Researcher: How does an antibody grip a surface crowded with lysine and arginine, where burying a charge costs it the water around it? That is the problem at this site on a TusE/DsrC/DsvC family sulfur relay protein from Desulfobacter.

Target: MATLEFNGKTFEIDEDGFLLDYNMYNEEWVKYVQTQEGIDEMTDEHWKLVEVLQDYYEKNGIAPMVRVLSKLTKFKLKHIYELFPSGPGKGACKMAGLPKPTGCV

Starting antibody Fv: VH: EVKLLESGGGLVQPGGSLKLSCAASGFTVGSYDMNWVRQAPGKGLEWIGEIRKGSTKINYTPSLKDKFIISRDNAKNTLYLQMIKVRSEDTALYYCVREDSDGFGLQSWGQGTLVTVSA VL: QAVVTQESALTTSPGETVTLTCRSSTGAGMEDVLVNWVQEKPDHLFTGLIGGTDNRLPGVPARFSGSLIGDKAALTITGAQTEDEAIYFCALDLKKHTVFGGGTKLTVL

Structure prediction before any mutation:
């Protein structure tokens, strides 16, 4: 368990940098992860990934598998890595405020 | 009907270069992820690379990235594969492949063009 | 890098269900990648069957399906037909490139 401060906001994170409380997700969390990923500008495709992940998590209580995420977004795996260099788990799920995915990627 | 017609294959000496073409009909080449795949005699398939719809993003098999250049001419509705400093192991049938509209499957293939590298 | 392994050959009969498998040499879970299936008929006639692990492509007969079974991706032909005699390749769609398996020769007798 660790604490992160960014732009005057405090976040509680796990040892891999994922939010401990999904309800702490906000615009400053997005900016923090954006900085970590090296994303200069959030695009509609970045937001589509984030929003699809959040919608799925709110309905199902877990992150979608890559196969399901690709089907829901119509983004193949290579494109997800282009948007989030750390990938669907450590990049996109983290930005979406989801807890660390249980699977290994 | 969707058709892919590869051309430009033939006999080439080691160290030479060759530019393959894939003429597309029945669809706009720039609207689909397009791939090059090869099959050496008696061997399986080897993915060479892709060019993304609507952009200039190109991905290659890592071991092949210095040997090939993929490009696209939307005005001619044509995909290209430039081969650089060819070797005997580059002898193969070269296929142009279109992914499906959602970008997930290797849906439509051409008949291939044969490249033979011999001294 | 990753080696993709398929059965070399399988034999089935018309009307039977046959399952072809595809796995990575690293043992990494197939749920972390996307899998394609491609059919090669004589004289280098290639057609895509499955994309995204389980999406049957437009025009592909309903007897073909893609799935995950254990640590493998699978192509199942439910009620095989004589025209299904072909070579079947899987391909793993990875983060920056695609890797084909060696292909499975399916004989339908």
């Amino acid at each position: 368990m660790a604490t992160l401060e960014f732009n005057g906001k405090t976040f509680e994170i796990d040892e891999d940098g994922f939010l401990l409380d999904y309800n702490m997700y906000n615009e400053e969390w997005v900016k923090y992860v954006q900085t970590q990923e090296g994303i200069d500008e959030m695009t509609d495709e970045h937001w589509k990934l984030v929003e699809v992940l959040q919608d799925y998590y709110e309905k199902n209580g877990i992150a979608p598998m890559v196969r399901v995420l690709s089907k829901l977004t119509k983004f193949k795996l290579k494109h997800i890595y282009e948007l989030f260099p750390s990938g669907p788990g450590k990049g996109a799920c983290k930005m979406a405020g989801l807890p660390k995915p249980t699977g290994c990627v | 009907e969707v058709k892919l017609l590869e051309s430009g294959g033939g006999l080439v000496q080691p160290g030479g270069s060759l530019k393959l073409s894939c003429a597309a009909s029945g669809f706009t080449v720039g609207s689909y992820d397009m791939n090059w795949v090869r099959q050496a005699p008696g061997k399986g398939l080897e993915w060479i690379g892709e060019i993304r719809k609507g952009s200039t993003k190109i991905n290659y098999t890592p071991s092949l990235k210095d040997k090939f250049i993929i490009s696209r001419d939307n005005a001619k509705n044509t995909l290209y594969l430039q081969m650089i400093k060819v070797r005997s192991e580059d002898t193969a049938l070269y296929y142009c492949v279109r992914e499906d509209s959602d970008g997930f499957g290797l849906q439509s293939w051409g008949q291939g063009t044969l490249v033979t590298v011999s001294a | 890098q990753a080696v993709v392994t398929q059965e070399s050959a399988l034999t089935t009969s018309p009307g039977e269900t046959v399952t072809l498998t595809c796995r990575s040499s690293t043992g990494a879970g197939m749920e972390d990648v996307l899998v394609n299936w491609v059919q090669e008929k004589p004289d280098h006639l290639f057609t895509g069957l499955i994309g995204g692990t389980d999406n049957r492509l437009p025009g592909v007969p309903a007897r073909f399906s893609g799935s995950l079974i254990g640590d493998k991706a699978a192509l199942t032909i439910t009620g095989a037909q004589t025209e299904d005699e072909a070579i079947y390749f899987c391909a793993l769609d990875l983060k920056k490139h695609t890797v084909f398996g060696g292909g499975t020769k399916l004989t339908v007798l």

Modeller: Every structure and outcome here is computed, with no laboratory measurement behind it. H: and L: mark the antibody's heavy and light chains, each numbered sequentially, and residues without a prefix are the target's.

The site spans helices and loops. In the starting design, our first working design, the target's loop residue Lys76 forms salt bridges with H:Asp33, H:Glu50 and H:Glu99. Helical Lys78 pairs with L:Asp93, while Arg67 and Lys71 pair with L:Asp54.

Researcher: What happens with L: aspartate 32 to lysine and L: aspartate 54 to asparagine?

Modeller: Computed binding drops sharply, and the variant cannot be placed reliably on the target. L:Asp32 in CDR-L1 lies against Val105, and L:Asp54 in CDR-L2 supplies salt bridges. Making the antibody more positive opposite a basic surface is a plausible cause, though neither mutation is isolated.

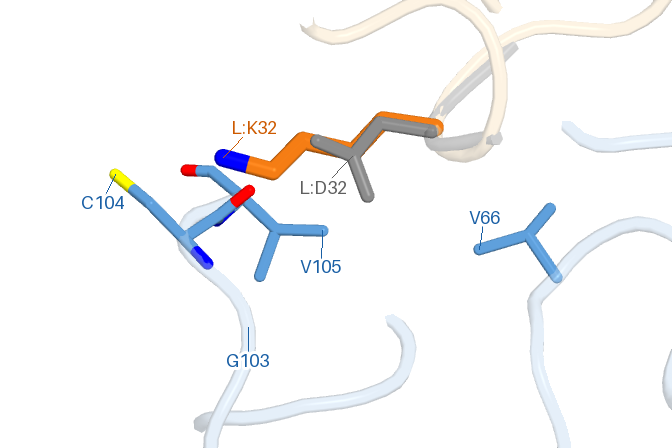
L: aspartate 32 to lysine, overlaid on the earlier pose near target Val66 and Val105, with the old side chain gray, the new one orange and target residues blue. Only one of the repeated predictions is pictured each time, with dashes for its possible hydrogen bonds; the text follows the consensus of the predictions, so the two can differ.

Researcher: And L: threonine 53 to arginine with L: aspartate 93 to glycine?

Modeller: This ranks far worse, again with no trustworthy pose. The pair puts a positive charge where threonine touches Arg67 and removes a CDR-L3 partner of Lys78. Either could contribute.

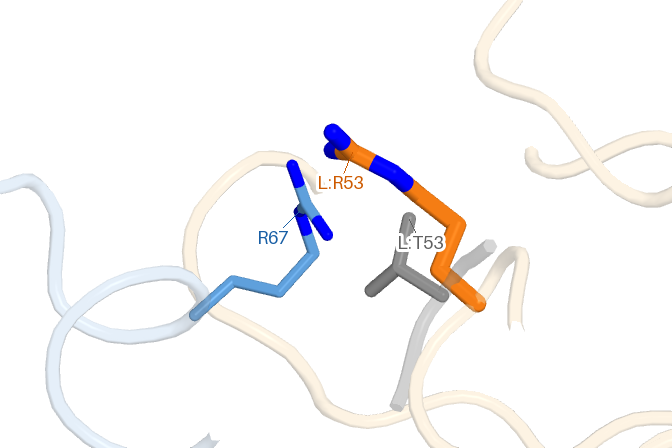
L: threonine 53 to arginine, with target Arg67.

Researcher: What about H: arginine 52 to tyrosine, in CDR-H2?

Modeller: Predicted binding is reduced. Arginine reaches along Lys76, Lys78 and His79 and forms a salt bridge with Glu82, whereas tyrosine merely rests against Glu82. H:Glu50 gains a bridge to Lys78, but the arginine's reach and charge seem worth more, despite its closeness to positive Lys76.

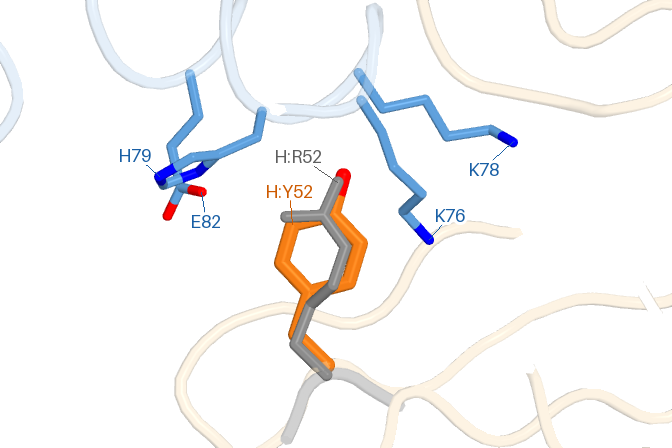
H: arginine 52 to tyrosine, with target Lys76, Lys78, His79 and Glu82.

Researcher: Nearby, H: lysine 57 to arginine?

Modeller: Predicted binding is essentially unchanged, so lysine stays. Arginine keeps the contact with Glu82 and adds a salt bridge. Perhaps that adds little because H:Arg52 already pairs with this glutamate.

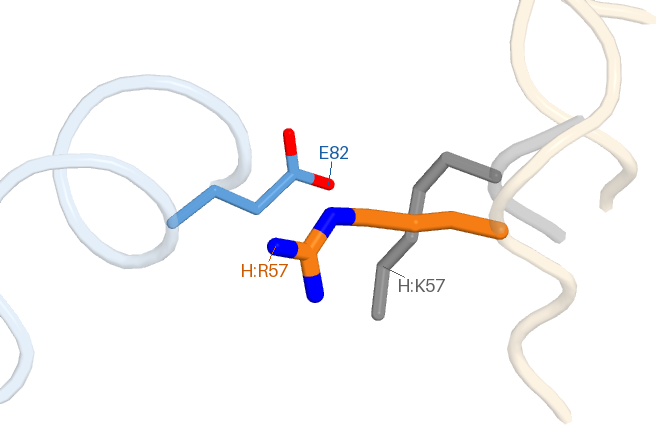
H: lysine 57 to arginine, with target Glu82.

Researcher: How does H: glutamate 50 to serine fare?

Modeller: Computed binding goes down. This CDR-H2 glutamate pairs with Lys76 and lies along Lys78, while short, neutral serine makes no lasting contact. H:Arg52 also leaves Lys76 and hydrogen-bonds to His79. The position appears to need charge, length or both.

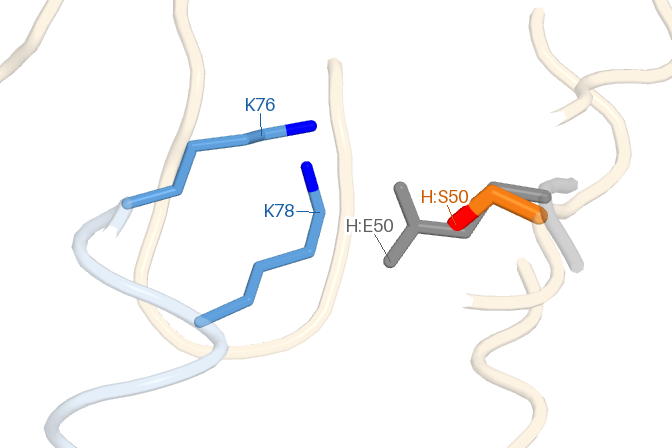
H: glutamate 50 to serine, with target Lys76 and Lys78.

Researcher: In CDR-H1, H: aspartate 33 to asparagine?

Modeller: That is predicted to bind more weakly. Asparagine has nearly the same shape but no charge, and the salt bridge to Lys76 fades to a glancing contact. H:Arg52 loses Lys76 too. The similar shapes point to charge as what matters.

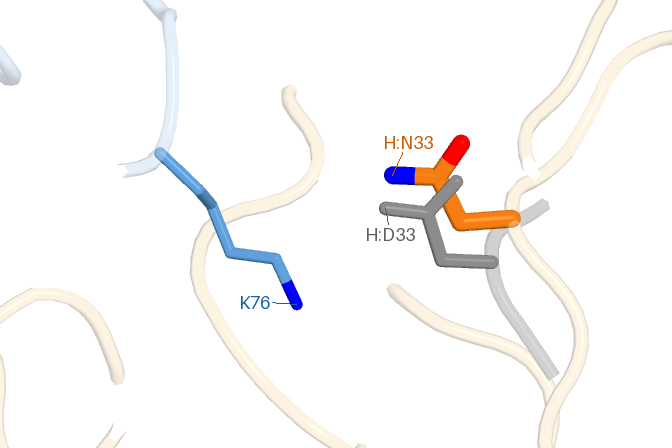
H: aspartate 33 to asparagine, with target Lys76.

Researcher: And H: aspartate 33 to threonine?

Modeller: It also ranks worse than the working design. Threonine has no persistent target contact, and the surroundings shift: H:Glu50 gains a bridge to Lys78, while framework H:Trp47 loses that lysine. Both neutral replacements suggest that Lys76 needs this acid even with others nearby.

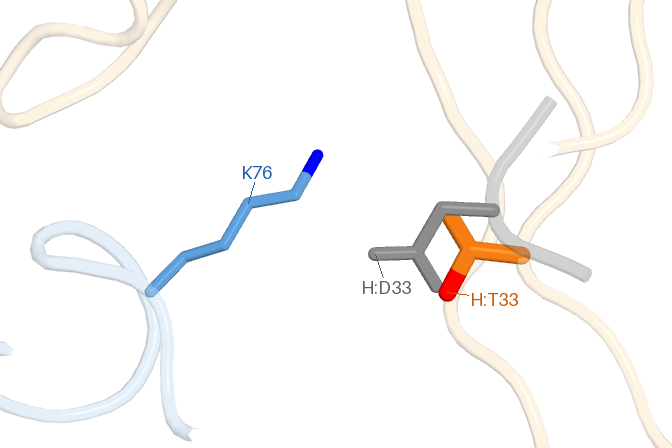
H: aspartate 33 to threonine, with target Lys76.

Researcher: What about L: threonine 53 to tyrosine with L: lysine 95 to glutamine?

Modeller: The predicted effect is strongly negative. The new residues touch the same partners as the old, Arg67 and Tyr81 respectively. However, L:Asp54 loses its bridge to Arg67, and L:Asn55 its hydrogen bond to Lys71. The bulky ring may disturb CDR-L2, but the glutamine could share the blame.

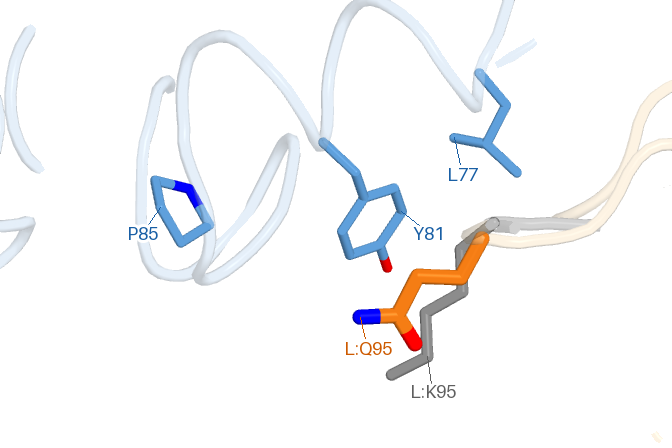
L: lysine 95 to glutamine, with target Leu77, Tyr81 and Pro85.

Researcher: Suppose we take L: aspartate 32 to glutamate and L: aspartate 93 to glutamate?

Modeller: Predicted binding is improved, and this becomes the working design. Each side chain keeps its charge and grows by one methylene. L:Glu32 still touches Val105. L:Glu93, in place of the aspartate's salt bridge, lies along Lys76, Leu77 and Lys78 and hydrogen-bonds to the backbone of Leu77 and Lys78. Reaching those fixed backbone groups is an attractive explanation, although the gain belongs to the pair.

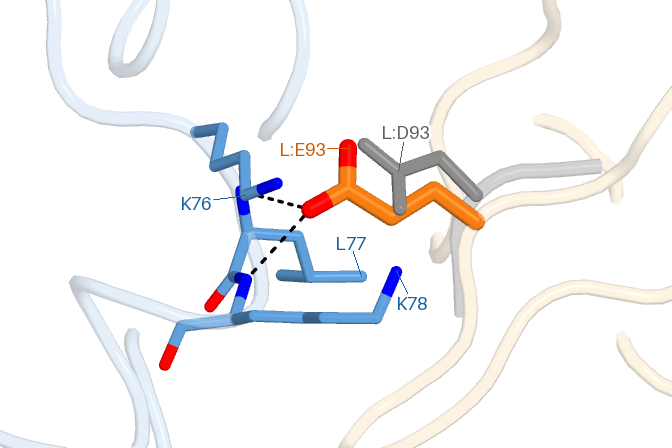
L: aspartate 93 to glutamate, with target Lys76, Leu77 and Lys78.

Researcher: In CDR-H3, H: phenylalanine 104 to leucine?

Modeller: Computed binding falls. The ring covers Ser70, Lys74, Phe75 and Lys76, whereas leucine only grazes Ser70, and L:Asp54 loses its bridge to Lys71. In this loop context, leucine seems to sit poorly against the target.

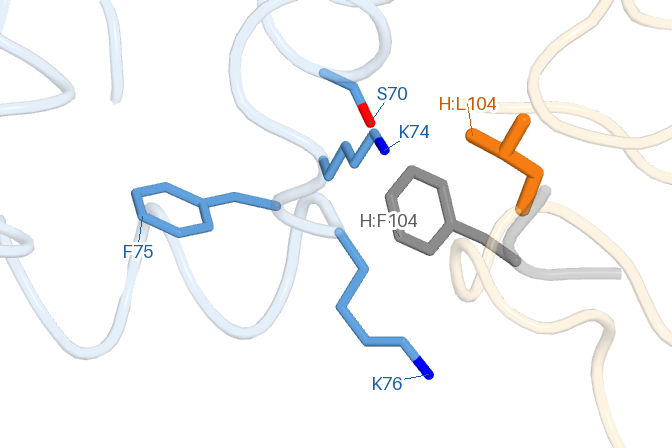
H: phenylalanine 104 to leucine, with target Ser70, Lys74, Phe75 and Lys76.

Researcher: What about L: glutamate 32 to alanine with L: glycine 52 to aspartate?

Modeller: The variant ranks worse. Alanine gives up Val105 and just brushes Val66 and Leu77. The CDR-L2 aspartate hydrogen-bonds to Ser70, but H:Phe104 loses that serine. L:Glu93 gains a bridge to Lys78 while losing Lys76 and the Leu77 backbone. The new polar contacts apparently fail to repay the disturbed ones.

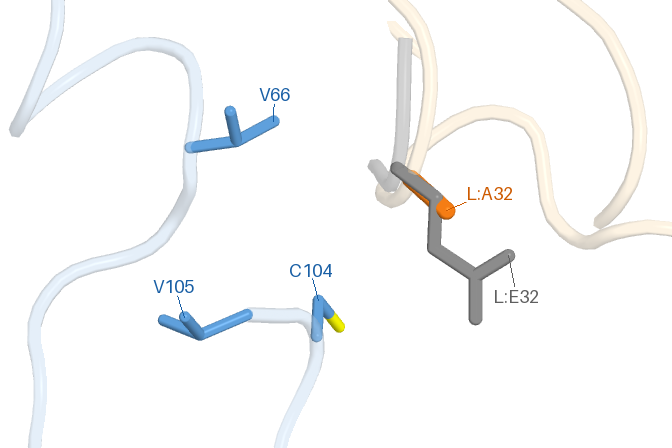
L: glutamate 32 to alanine, with target Val66, Cys104 and Val105.

Researcher: And H: asparagine 59 to methionine with L: glycine 52 to histidine?

Modeller: It is predicted to bind much more weakly. Methionine in CDR-H2, like asparagine, hardly reaches Lys78 and Glu82. Histidine settles against Ser70, where glycine only skims Arg67. Meanwhile H:Phe104 loses Phe75, H:Glu50 loses Lys78 and H:Arg52 loses Lys76. Crowding at L:52 would fit both variants that replace this glycine, but each carries another mutation.

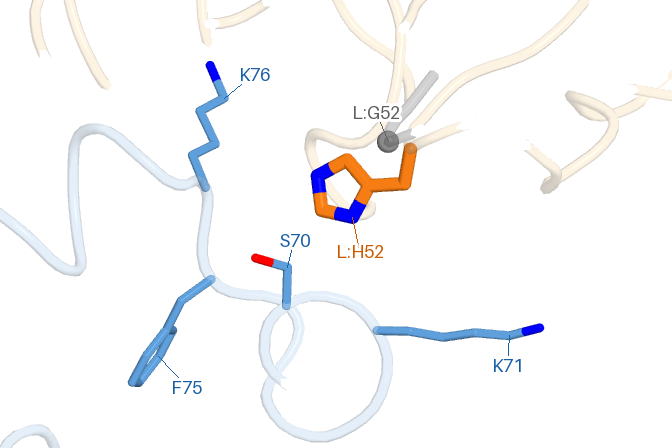
L: glycine 52 to histidine, with target Ser70, Lys71, Phe75 and Lys76.

Researcher: In CDR-L3, L: threonine 98 to aspartate?

Modeller: Computed binding goes up, and the aspartate joins the working design. A hydrogen bond to Lys78 becomes a salt bridge, although L:Glu32 slips off Val105. As this is the only mutation, the credit is clear, and the likely reason is a full charge placed where a hydroxyl already meets the lysine.

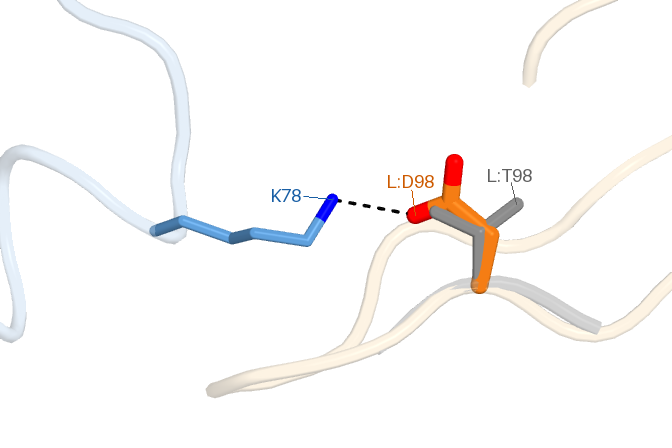
L: threonine 98 to aspartate, with target Lys78.

Researcher: What does H: phenylalanine 104 to asparagine do?

Modeller: It ranks about level, so phenylalanine stays. Asparagine gives up Ser70 and Phe75 but keeps Lys76 and hydrogen-bonds to the Lys74 backbone. A well-placed polar group can apparently stand in for the ring's broad contact.

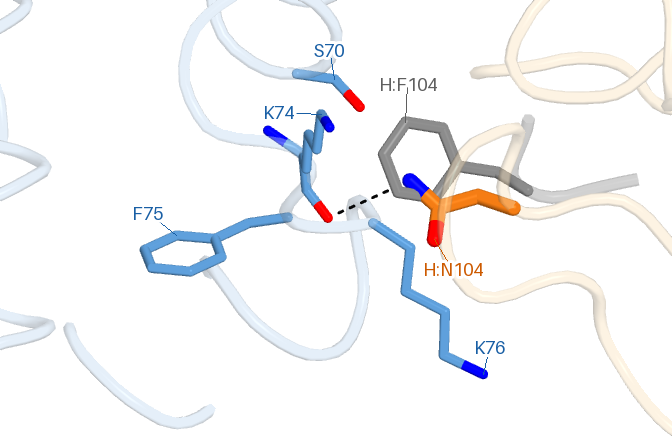
H: phenylalanine 104 to asparagine, with target Ser70, Lys74, Phe75 and Lys76.

Researcher: And H: glutamate 50 to leucine with H: lysine 57 to arginine?

Modeller: Predicted binding is greatly reduced. Leucine still touches Lys78 but cannot pair with Lys76, and arginine again bridges to Glu82. Since the arginine alone makes little difference in an earlier design, suspicion falls on leucine. Together with the serine result, this suggests that H:50 needs its charge.

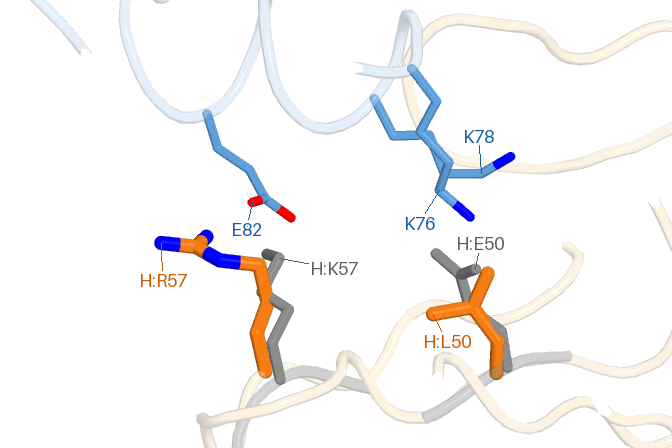
H: glutamate 50 to leucine and H: lysine 57 to arginine, with target Lys76, Lys78 and Glu82.

Researcher: How about H: phenylalanine 104 to proline with L: glutamate 93 to phenylalanine?

Modeller: This ranks far worse. Proline retains only a faint contact with Lys76. L:Phe93 lies against Leu77, Lys78 and Tyr81, but cannot make the glutamate's backbone hydrogen bonds or the bridge to Lys78 that it has in the working design. H:Glu50 also loses its bridge to Lys76. Nonpolar contact seems a poor exchange for this network, though proline may also distort CDR-H3.

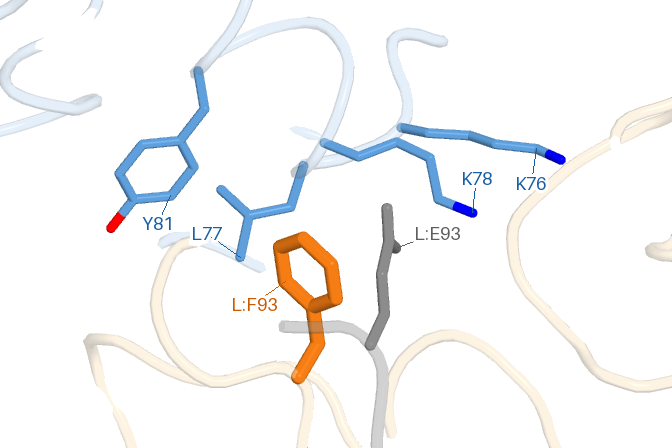
L: glutamate 93 to phenylalanine, with target Lys76, Leu77, Lys78 and Tyr81.

Researcher: What about H: glycine 103 to alanine with H: phenylalanine 104 to leucine?

Modeller: The predicted effect is positive, and both mutations enter the working design. Neither glycine nor alanine holds a target contact, but leucine now rests against Lys74 and Lys76, part of the ring's former footprint. H:Glu99 fits closer to Lys76, L:Asp54 closer to Arg67, and H:Arg52 hydrogen-bonds to His79.

Leucine alone lowers computed binding, so context matters. Alanine may restrict the loop in a way that seats leucine, but it never appears alone, and L:Asp98 is also absent from the earlier leucine variant.

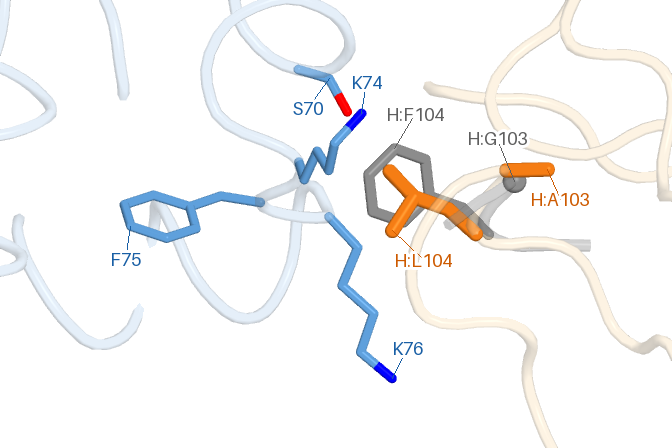
H: glycine 103 to alanine and H: phenylalanine 104 to leucine, with target Ser70, Lys74, Phe75 and Lys76.

Researcher: And L: threonine 53 to serine with L: aspartate 98 to glycine?

Modeller: Computed binding goes down steeply. Serine keeps the contact with Arg67, but glycine forfeits the bridge to Lys78, and the new contacts of H:Glu99 and H:Arg52 disappear. H:Glu50 picks up a bridge to Lys78 without rescuing the variant. Losing the aspartate is the likelier cause, given its earlier benefit, though serine may contribute.

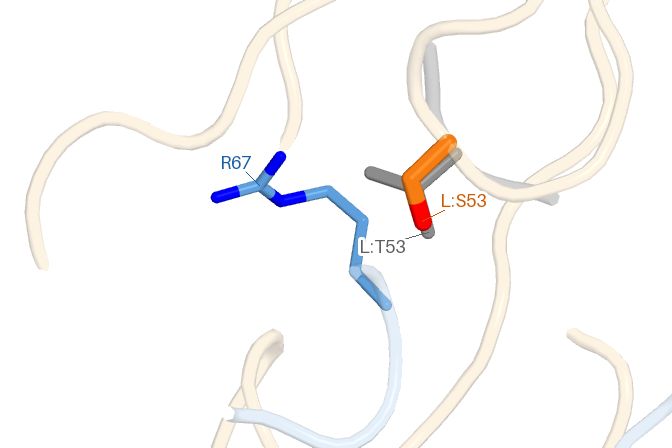
L: threonine 53 to serine, with target Arg67.

Researcher: Which design is best overall?

Modeller: The one carrying L:Glu32, L:Glu93, L:Asp98, H:Ala103 and H:Leu104. It ranks far better than the start, and its interface is predicted with confidence.

Final design: VH: EVKLLESGGGLVQPGGSLKLSCAASGFTVGSYDMNWVRQAPGKGLEWIGEIRKGSTKINYTPSLKDKFIISRDNAKNTLYLQMIKVRSEDTALYYCVREDSDALGLQSWGQGTLVTVSA VL: QAVVTQESALTTSPGETVTLTCRSSTGAGMEEVLVNWVQEKPDHLFTGLIGGTDNRLPGVPARFSGSLIGDKAALTITGAQTEDEAIYFCALELKKHDVFGGGTKLTVL

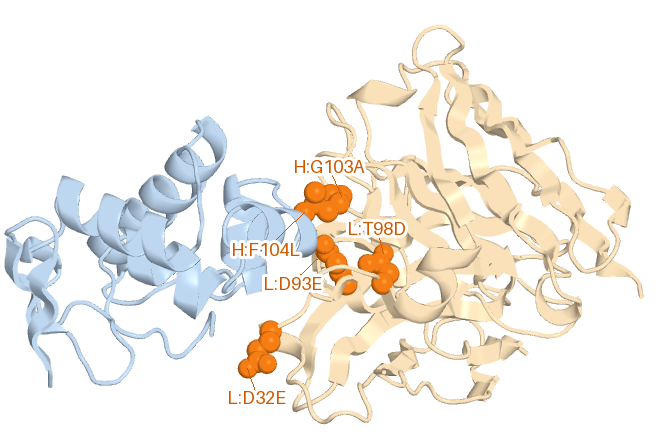
The whole final complex, with the target pale blue, the antibody pale orange and side chains that differ from the start as orange spheres.

Researcher: So what does this target want from a binder?

Modeller: The predictions favor acids placed precisely around its lysines. Lys76 is held by H:Asp33, H:Glu50 and H:Glu99, and every neutral replacement at H:33 or H:50 ranks worse. Lys78 favors aspartate at L:98, alongside a glutamate at L:93 long enough to reach the target backbone. L:Asp54 serves Arg67 and Lys71, though its contribution is not isolated. Positive charge has a place opposite Glu82, with arginine favored at H:52 and either lysine or arginine at H:57.

Against Lys74 and Lys76, H:104 accepts phenylalanine or asparagine, and leucine ranks best when accompanied by H:Ala103. The predictions argue against stripping acids from these lysines and, less firmly because the mutations come in pairs, against positive charge at L:32 or L:53 and added bulk at L:52 or L:53. They favor judging a new salt bridge or hydrogen bond by how well the surrounding contacts survive.